# Designing a minibinder against the Thc operon regulatory protein

The target is the Thc operon regulatory protein from Cupriavidus oxalaticus.

Target sequence: MSARTLQLGFRKSKNTTPMEYLRLLRLHGARADLQQARQGKGTVSAIALRHGFTHLSLFSREYRREFGELPSQTLRAASQDPQRG

Starting binder: DDEDDDDDDDDDELEDKFDNAEDDPDGELRNLEQLIPSVRAQYRHLKRSVRRNGKDSSYEKKELSDLEILYNIFKAMKEEVKERRERRRRRR

In silico complex, binder last:
């Protein structure tokens, strides 16, 4: 029930720390928003800030590391999706 | 090509925040007070996305469950930091 017990259980089951895992979940959430967004000025920065990323260059680097593409590339591909218009 | 591999050595910086926070409960409490609303906001964003895209996405349902777990962990950490801070203040 203690925070330490919860953190140890989390690290054992997820093989990472709670802080690092939250960062990964934020990246996945940002990607989902980028996939549903329309391309526009400042859209990547607005989505990054919504998910708690205050440093856009770091966000883009970590995003590319996780997904293999830049956030702008995800946004551009989503804007070309016929199902989205 | 070095853009792909330049971060492998930086893991130590991520761990420093919580190790140092045990020595500064006021700073740790401030960090947690900013972090917990961020987790809640992330949960709300994902929950809306799941509802718009249908509830059959097992990946997104797993992420919601994980965010609930993180929320509980960070809340428990906050309560323990508060208790530790109160013990120090009573001794002083």
């Amino acid at each position: 029930m203690s925070a330490r017990t919860l953190q140890l259980g989390f690290r054992k089951s997820k093989n990472t720390t709670p802080m690092e895992y939250l960062r990964l979940l934020r990246l996945h959430g940002a990607r989902a928003d980028l996939q549903q967004a329309r391309q526009g000025k400042g859209t990547v920065s607005a989505i990054a800030l919504r998910h708690g990323f205050t440093h856009l260059s770091l966000f883009s680097r970590e995003y590319r590391r996780e997904f293999g593409e830049l956030p702008s590339q995800t946004l551009r591909a989503a804007s070309q999706d016929p199902q989205r218009g | 090509d070095d853009e792909d591999d330049d971060d492998d050595d930086d893991d130590d910086e991520l761990e420093d925040k919580f190790d140092n926070a045990e020595d500064d409960p006021d700073g740790e409490l401030r960090n947690l007070e900013q972090l917990i609303p961020s987790v809640r906001a992330q949960y709300r964003h994902l929950k809306r996305s799941v509802r718009r895209n249908g509830k059959d996405s097992s990946y997104e349902k797993k992420e919601l469950s994980d965010l609930e777990i993180l929320y509980n962990i960070f809340k428990a950490m906050k309560e323990e930091v508060k208790e530790r801070r109160e013990r120090r203040r009573r001794r002083r």

All structures and binding outcomes here are computational predictions, and none has been measured experimentally.

## Helix 2 and the chain ends

The first variant made the binder edits E15→A/V39→A/R92→Q. V39, in helix 2, rested against target L22, while E15 and R92 had no lasting contact. The combination was expected to enhance affinity and became the best design so far. A39 still met L22, and binder F74 now reached that leucine too. A smaller side chain may have let the helices settle around L22, although the edits were not tested separately.

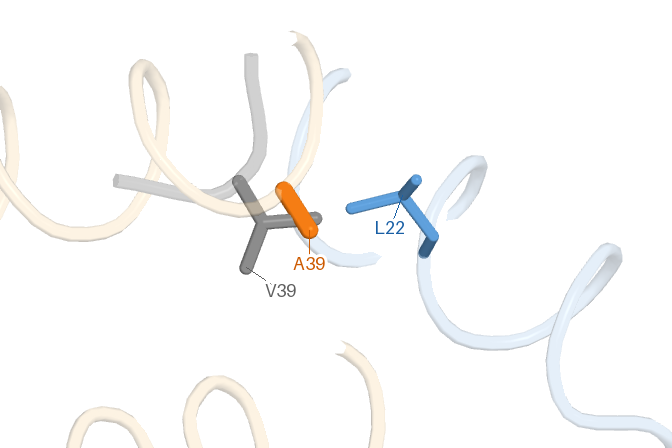
V39→A beside target L22, with the old side chain in gray, the new one in orange and target residues in blue. Here and below, any dashes link polar atoms that lie close in one sampled model; a bond that most other predictions lack is treated as absent in the text.

Next came D1→L/D5→A/K17→Q/A39→G. Apart from A39 on target L22, the only contact involved was D5 grazing target S57 and S60. Affinity was expected to fall sharply, so the edits were dropped. The model could not place the binder reliably. Glycine removes the methyl group facing L22 and weakens helices, which makes it a plausible but unproven cause.

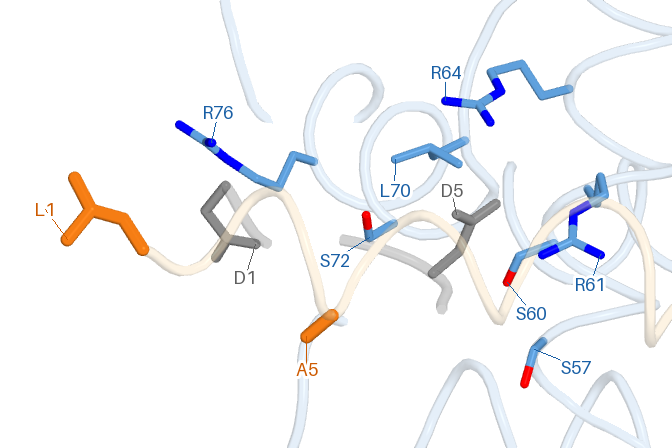
D5→A and D1→L, overlaid on the earlier pose near target S57, S60 and S72.

## Helix 3 and positions away from the interface

A76→V changed a single helix 3 residue that lay against target A3. It was expected to enhance affinity and was kept. Valine held on to A3 and also reached target L6. Here the gain can be assigned to one edit, probably because the extra methyl groups covered more of this nonpolar patch.

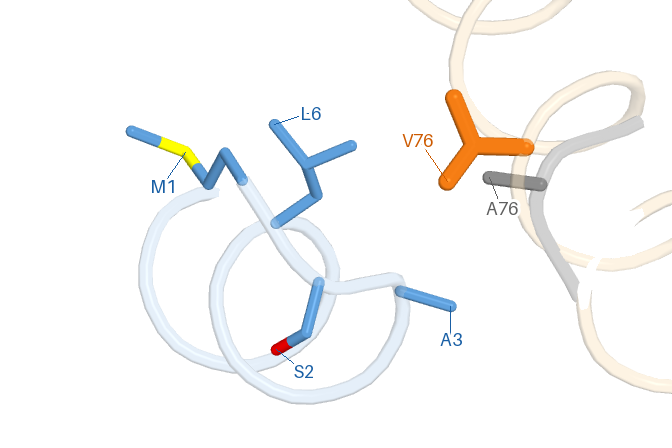
A76→V beside target M1, S2, A3 and L6.

D24→T/P37→D altered a binder loop and helix 2, at positions with no steady target contact. The pair was expected to enhance affinity, and both edits went forward. Neither new residue engaged the target, but the pose shifted and binder D5 gained a hydrogen bond to target S72. Removing a proline may have steadied helix 2, though the contacts do not settle the reason.

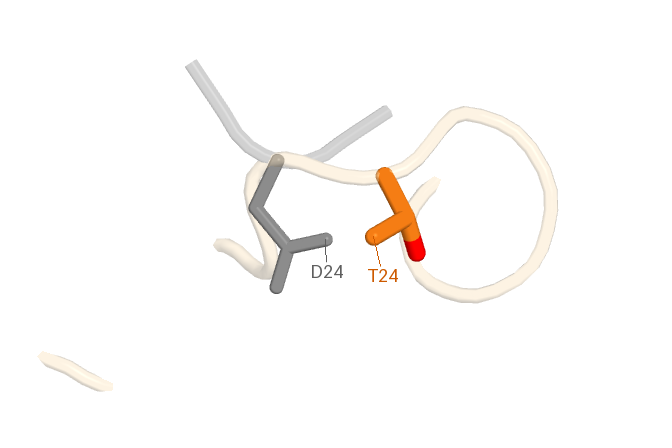
D24→T, with no target residue close enough to draw.

I73→T/V76→M returned to helix 3, where I73 sat against target L6, F10 and P18, and V76 against A3 and L6. This variant was expected to reduce affinity substantially and was discarded. M76 extended its reach to target M1 and S2, but T73 kept only L6. The likelier problem was a small, polar threonine leaving F10 and P18 less covered.

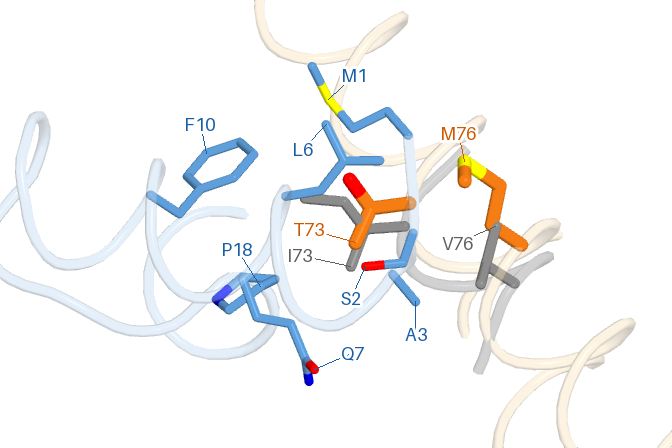
V76→M and I73→T among target A3, L6, F10 and P18.

## The tail and the hydrophobic faces of helices 2 and 3

In E3→M/D5→F/E13→D/F74→E, the most extensively packed residue was binder F74, against target P18, M19 and L22. In the N-terminal tail, E3 brushed target R76 and D5 hydrogen-bonded to S72, while E13 had no stable partner. A large loss of affinity was expected, and nothing was retained. No dependable pose emerged. Putting a carboxylate into the hydrophobic patch at position 74 seems the strongest suspect.

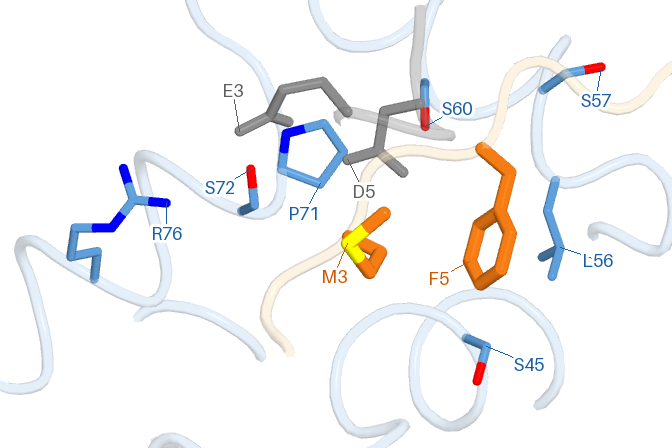
D5→F and E3→M near target S45, S57, S72 and R76.

K17→L/L35→K/V76→I involved a lysine without lasting contacts, the leucine covering target M19, and the valine on target A3 and L6. The edits were expected to reduce affinity greatly and were set aside. The binder's placement became uncertain. Lysine's charge is a poor match for methionine, although crowding by I76 or an effect of L17 cannot be excluded.

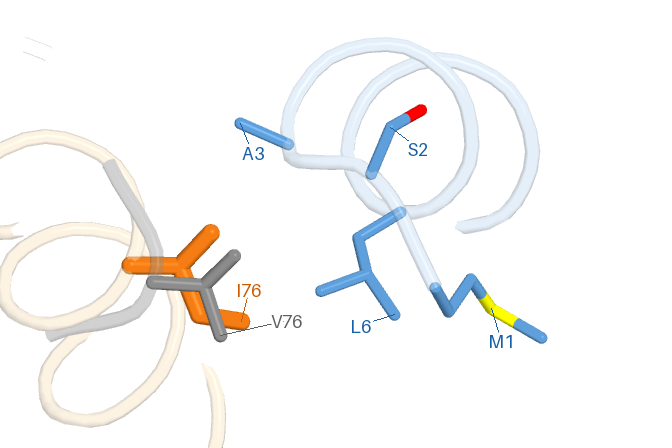
V76→I, overlaid on the earlier pose beside target A3 and L6.

The next variant was E13→R/H45→Y/I73→V. Binder H45 leaned on target R50 and H51, I73 covered L6, F10 and P18, and E13 had no steady contact. Much lower affinity was expected, leaving the best design so far unchanged. Y45 hydrogen-bonded to target D33 and still met H51, but lost R50, while V73 lost F10. As with threonine, shortening position 73 gave up the aromatic contact, which may have outweighed the new hydrogen bond.

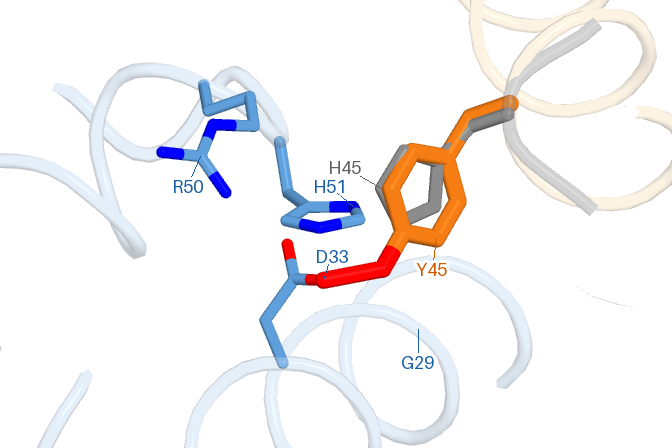
H45→Y near target G29, D33, R50 and H51.

## The polar stretch of helix 2 and the middle of helix 3

D7→V/S38→E/Q42→Y/H45→V replaced a run of polar contacts. Binder S38 hydrogen-bonded to target R26, Q42 lay along R26 and hydrogen-bonded to H51, and H45 met R50 and H51. D7 only skimmed target S57. The set was expected to reduce affinity severely and was not kept. It gave no trustworthy complex. Glutamate might seem a natural partner for R26, but changing all these neighbors probably disrupted a fit that depended on shape as well as charge.

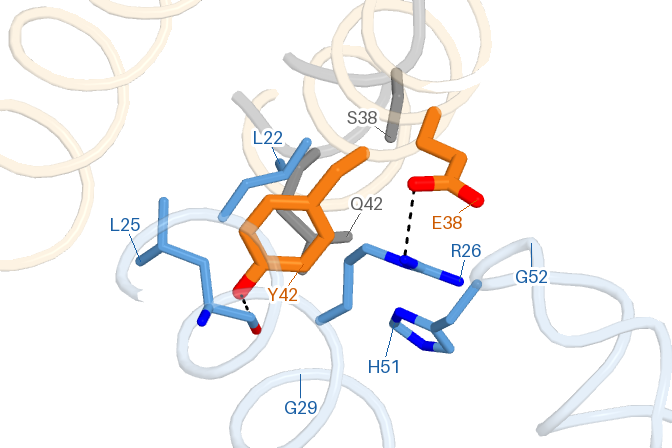
Q42→Y and S38→E near target L22, R26 and H51.

D10→Y/K17→R/A39→S/L70→A included binder L70, nestled among target F10, P18, Y21 and L22, and A39 on L22. D10 and K17 had no regular partners. Expected affinity dropped steeply, and the variant was abandoned. A70 retained only F10, while S39, Y10 and R17 made glancing contacts. The pose shifted, with binder E63 leaving target L25 and replacing binder D66 as the hydrogen-bond partner of Y21. Trimming the leucine probably hollowed out the center of the interface.

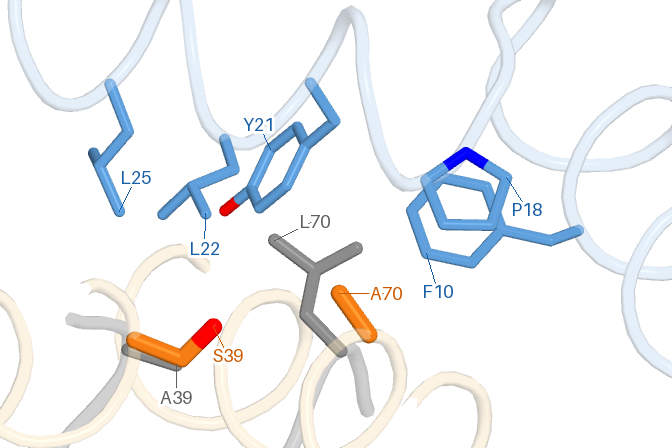
L70→A and A39→S among target F10, P18, Y21, L22 and L25.

D5→L/S38→F/H45→E changed the binder residues that met target S72, R26 and the R50/H51 pair, respectively. These edits were expected to reduce affinity by a wide margin and went no further. With no reliable pose, the cause was unclear. Phenylalanine may have been too bulky beside R26, and glutamate lacks the ring that histidine laid against R50 and H51.

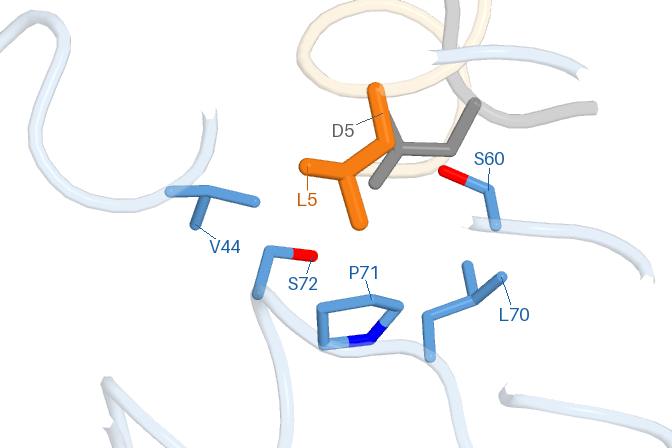
D5→L near target V44, S60, P71 and S72.

## Around target M19 and F10

K17→I/L35→D paired a position lacking steady contact with the binder leucine on target M19. The expected result was a major reduction in affinity, so both edits were rejected. The model found no convincing arrangement. As with lysine, a charge at position 35 probably suited M19 poorly, though both variants also changed K17.

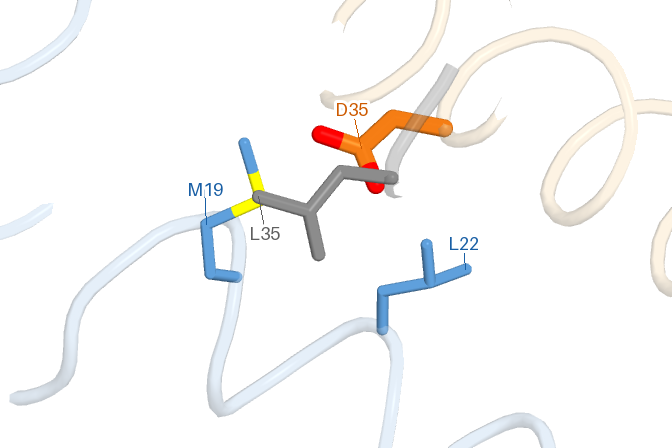
L35→D beside target M19 and L22.

L35→E/L67→I/L70→M exchanged three binder leucines: L35 on target M19, L67 on L25, and L70 on F10, P18, Y21 and L22. This too was expected to reduce affinity heavily and was dropped. The docking was again uncertain. A charge at position 35 had now accompanied a large predicted loss even with K17 intact, although the two conservative edits could also have disturbed the packing.

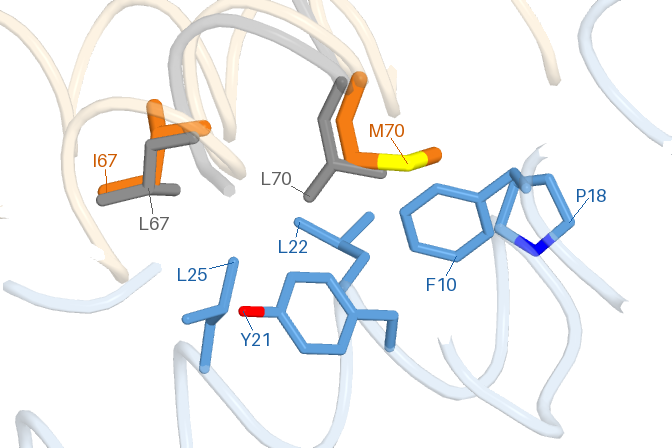
L70→M and L67→I near target F10, P18, Y21, L22 and L25.

E13→A/I69→Y/L70→M/E80→P mostly concerned helix 3. Binder I69 touched target F10 beside the central L70, E80 rested on target A3 and hydrogen-bonded to its backbone, and E13 had no persistent contact. Far weaker affinity was expected, and the edits were discarded. No well-defined pose remained. Proline would remove the hydrogen-bonding side chain and could bend the helix, while Y69 and M70 may have fitted poorly around F10.

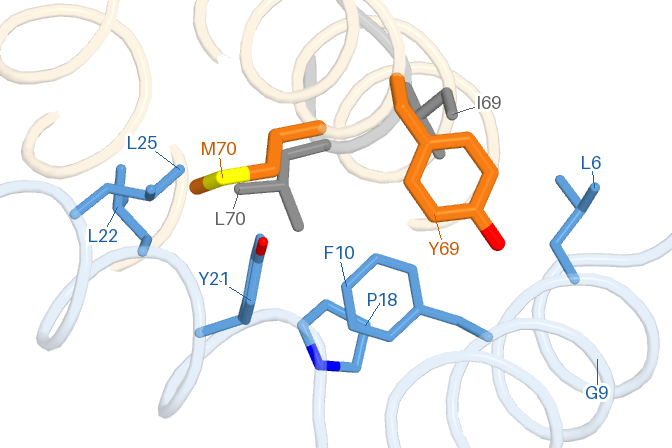
L70→M and I69→Y, overlaid on the earlier pose near target L6, F10, P18 and Y21.

## The tail and the edges of the interface

D5→T/D6→E/D7→F/E68→R mainly reworked the acidic tail. Binder D5 hydrogen-bonded to target S72 and D7 grazed S57, whereas D6 and E68 had no steady partners. The variant was expected to enhance affinity and became the best design so far. F7 settled against S57, while T5, E6 and R68 made no lasting contact. The added packing or the lower negative charge may have helped. The D5 hydrogen bond proved dispensable here, so its loss alone is unlikely to explain the earlier results at that position.

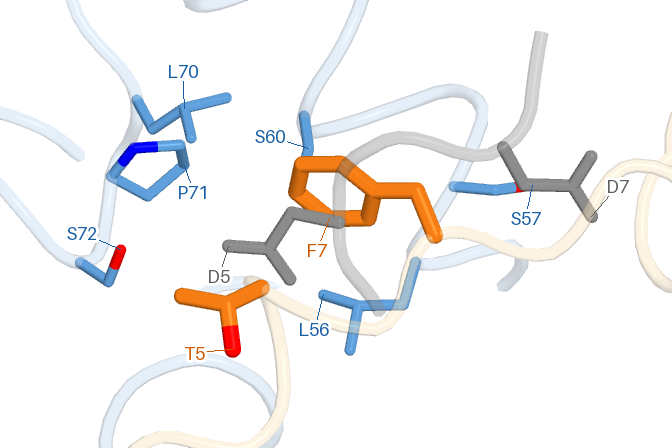
D5→T and D7→F near target L56, S57, P71 and S72.

D11→I/E33→R/S38→A changed two binder residues without stable contacts, plus S38, which by now only brushed target L22 and R26. It was expected to reduce affinity considerably and was not adopted. I11 grazed target L58, A38 grazed L22, and R33 found no partner. Binder H45 traded a hydrogen bond to the target R50 backbone for one to target D33, and binder Y59 lost its bond to H28. These modest changes do not readily explain so large an effect.

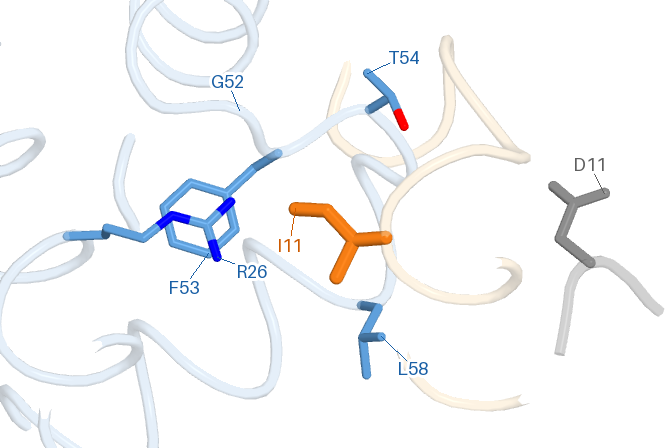
D11→I near target F53, T54 and L58, with the old binder overlaid on the new pose.

E3→V/N20→R/N53→A/Y59→R touched several edges. Binder E3 now lay against target G42, V44 and S45, hydrogen-bonding to the backbone of the latter two. Y59 hydrogen-bonded to target H28, N53 skimmed Q36, and N20 had no steady contact. Affinity was expected to stay about the same, and the edits were not carried forward. V3 only grazed target L56, and the other new residues made no lasting contact. The lost peripheral bonds apparently contributed little, unless the other changes compensated.

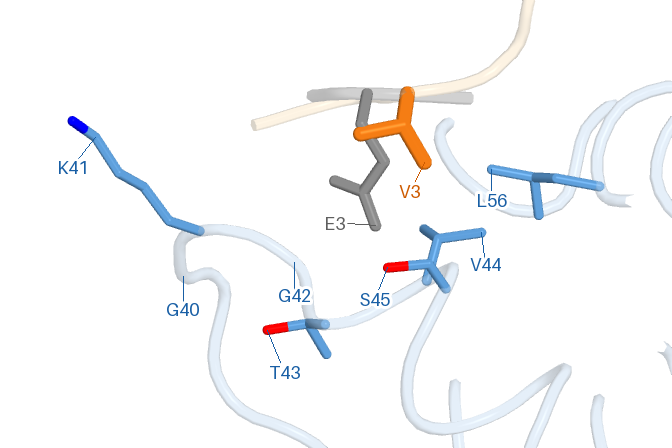
E3→V near target G42, V44, S45 and L56.

## What the target wants from a binder

The best design overall carried D5→T/D6→E/D7→F/E15→A/D24→T/P37→D/V39→A/E68→R/A76→V/R92→Q. It had a confidently modeled interface and was expected to have much higher affinity than the starting binder.

Final binder: DDEDTEFDDDDDELADKFDNAEDTPDGELRNLEQLIDSARAQYRHLKRSVRRNGKDSSYEKKELSDLRILYNIFKVMKEEVKERRERRRRRQ

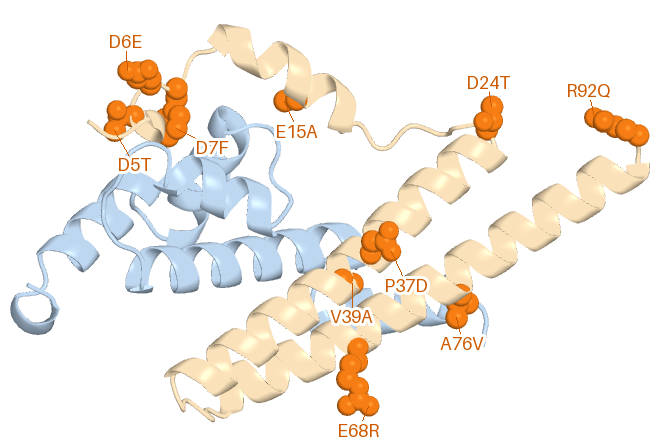
The final complex, with the target in pale blue, the binder in pale orange and side chains that differ from the start as orange spheres.

The predictions favor a continuous hydrophobic face on binder helix 3. L70, I73 and F74 covered the target patch formed by L6, F10, P18, M19, Y21 and L22, flanked by binder L67, I69 and M77. Valine at binder position 76, reaching target A3 and L6, was the only gain isolated to one edit. On helix 2, the favored residues were leucine at 35 against target M19 and a small, nonpolar alanine at 39 against L22.

Around that core, the best model retained binder Q42 and H45 against target R26, R50 and H51, binder D66 in a salt bridge with target K14 and a hydrogen bond with Y21, and binder E80 at the target A3 backbone. The tail accepted F7 against target S57, while the hydrogen bonds from binder E3, D5 and Y59 appeared expendable.

The predictions argue against charges at binder positions 35 and 74, shorter side chains at 70 and 73, glycine or serine at 39, proline within helix 3, and wholesale replacement of S38, Q42 and H45. Each of these came bundled with other edits, so they are inferences from the pattern of modeled results.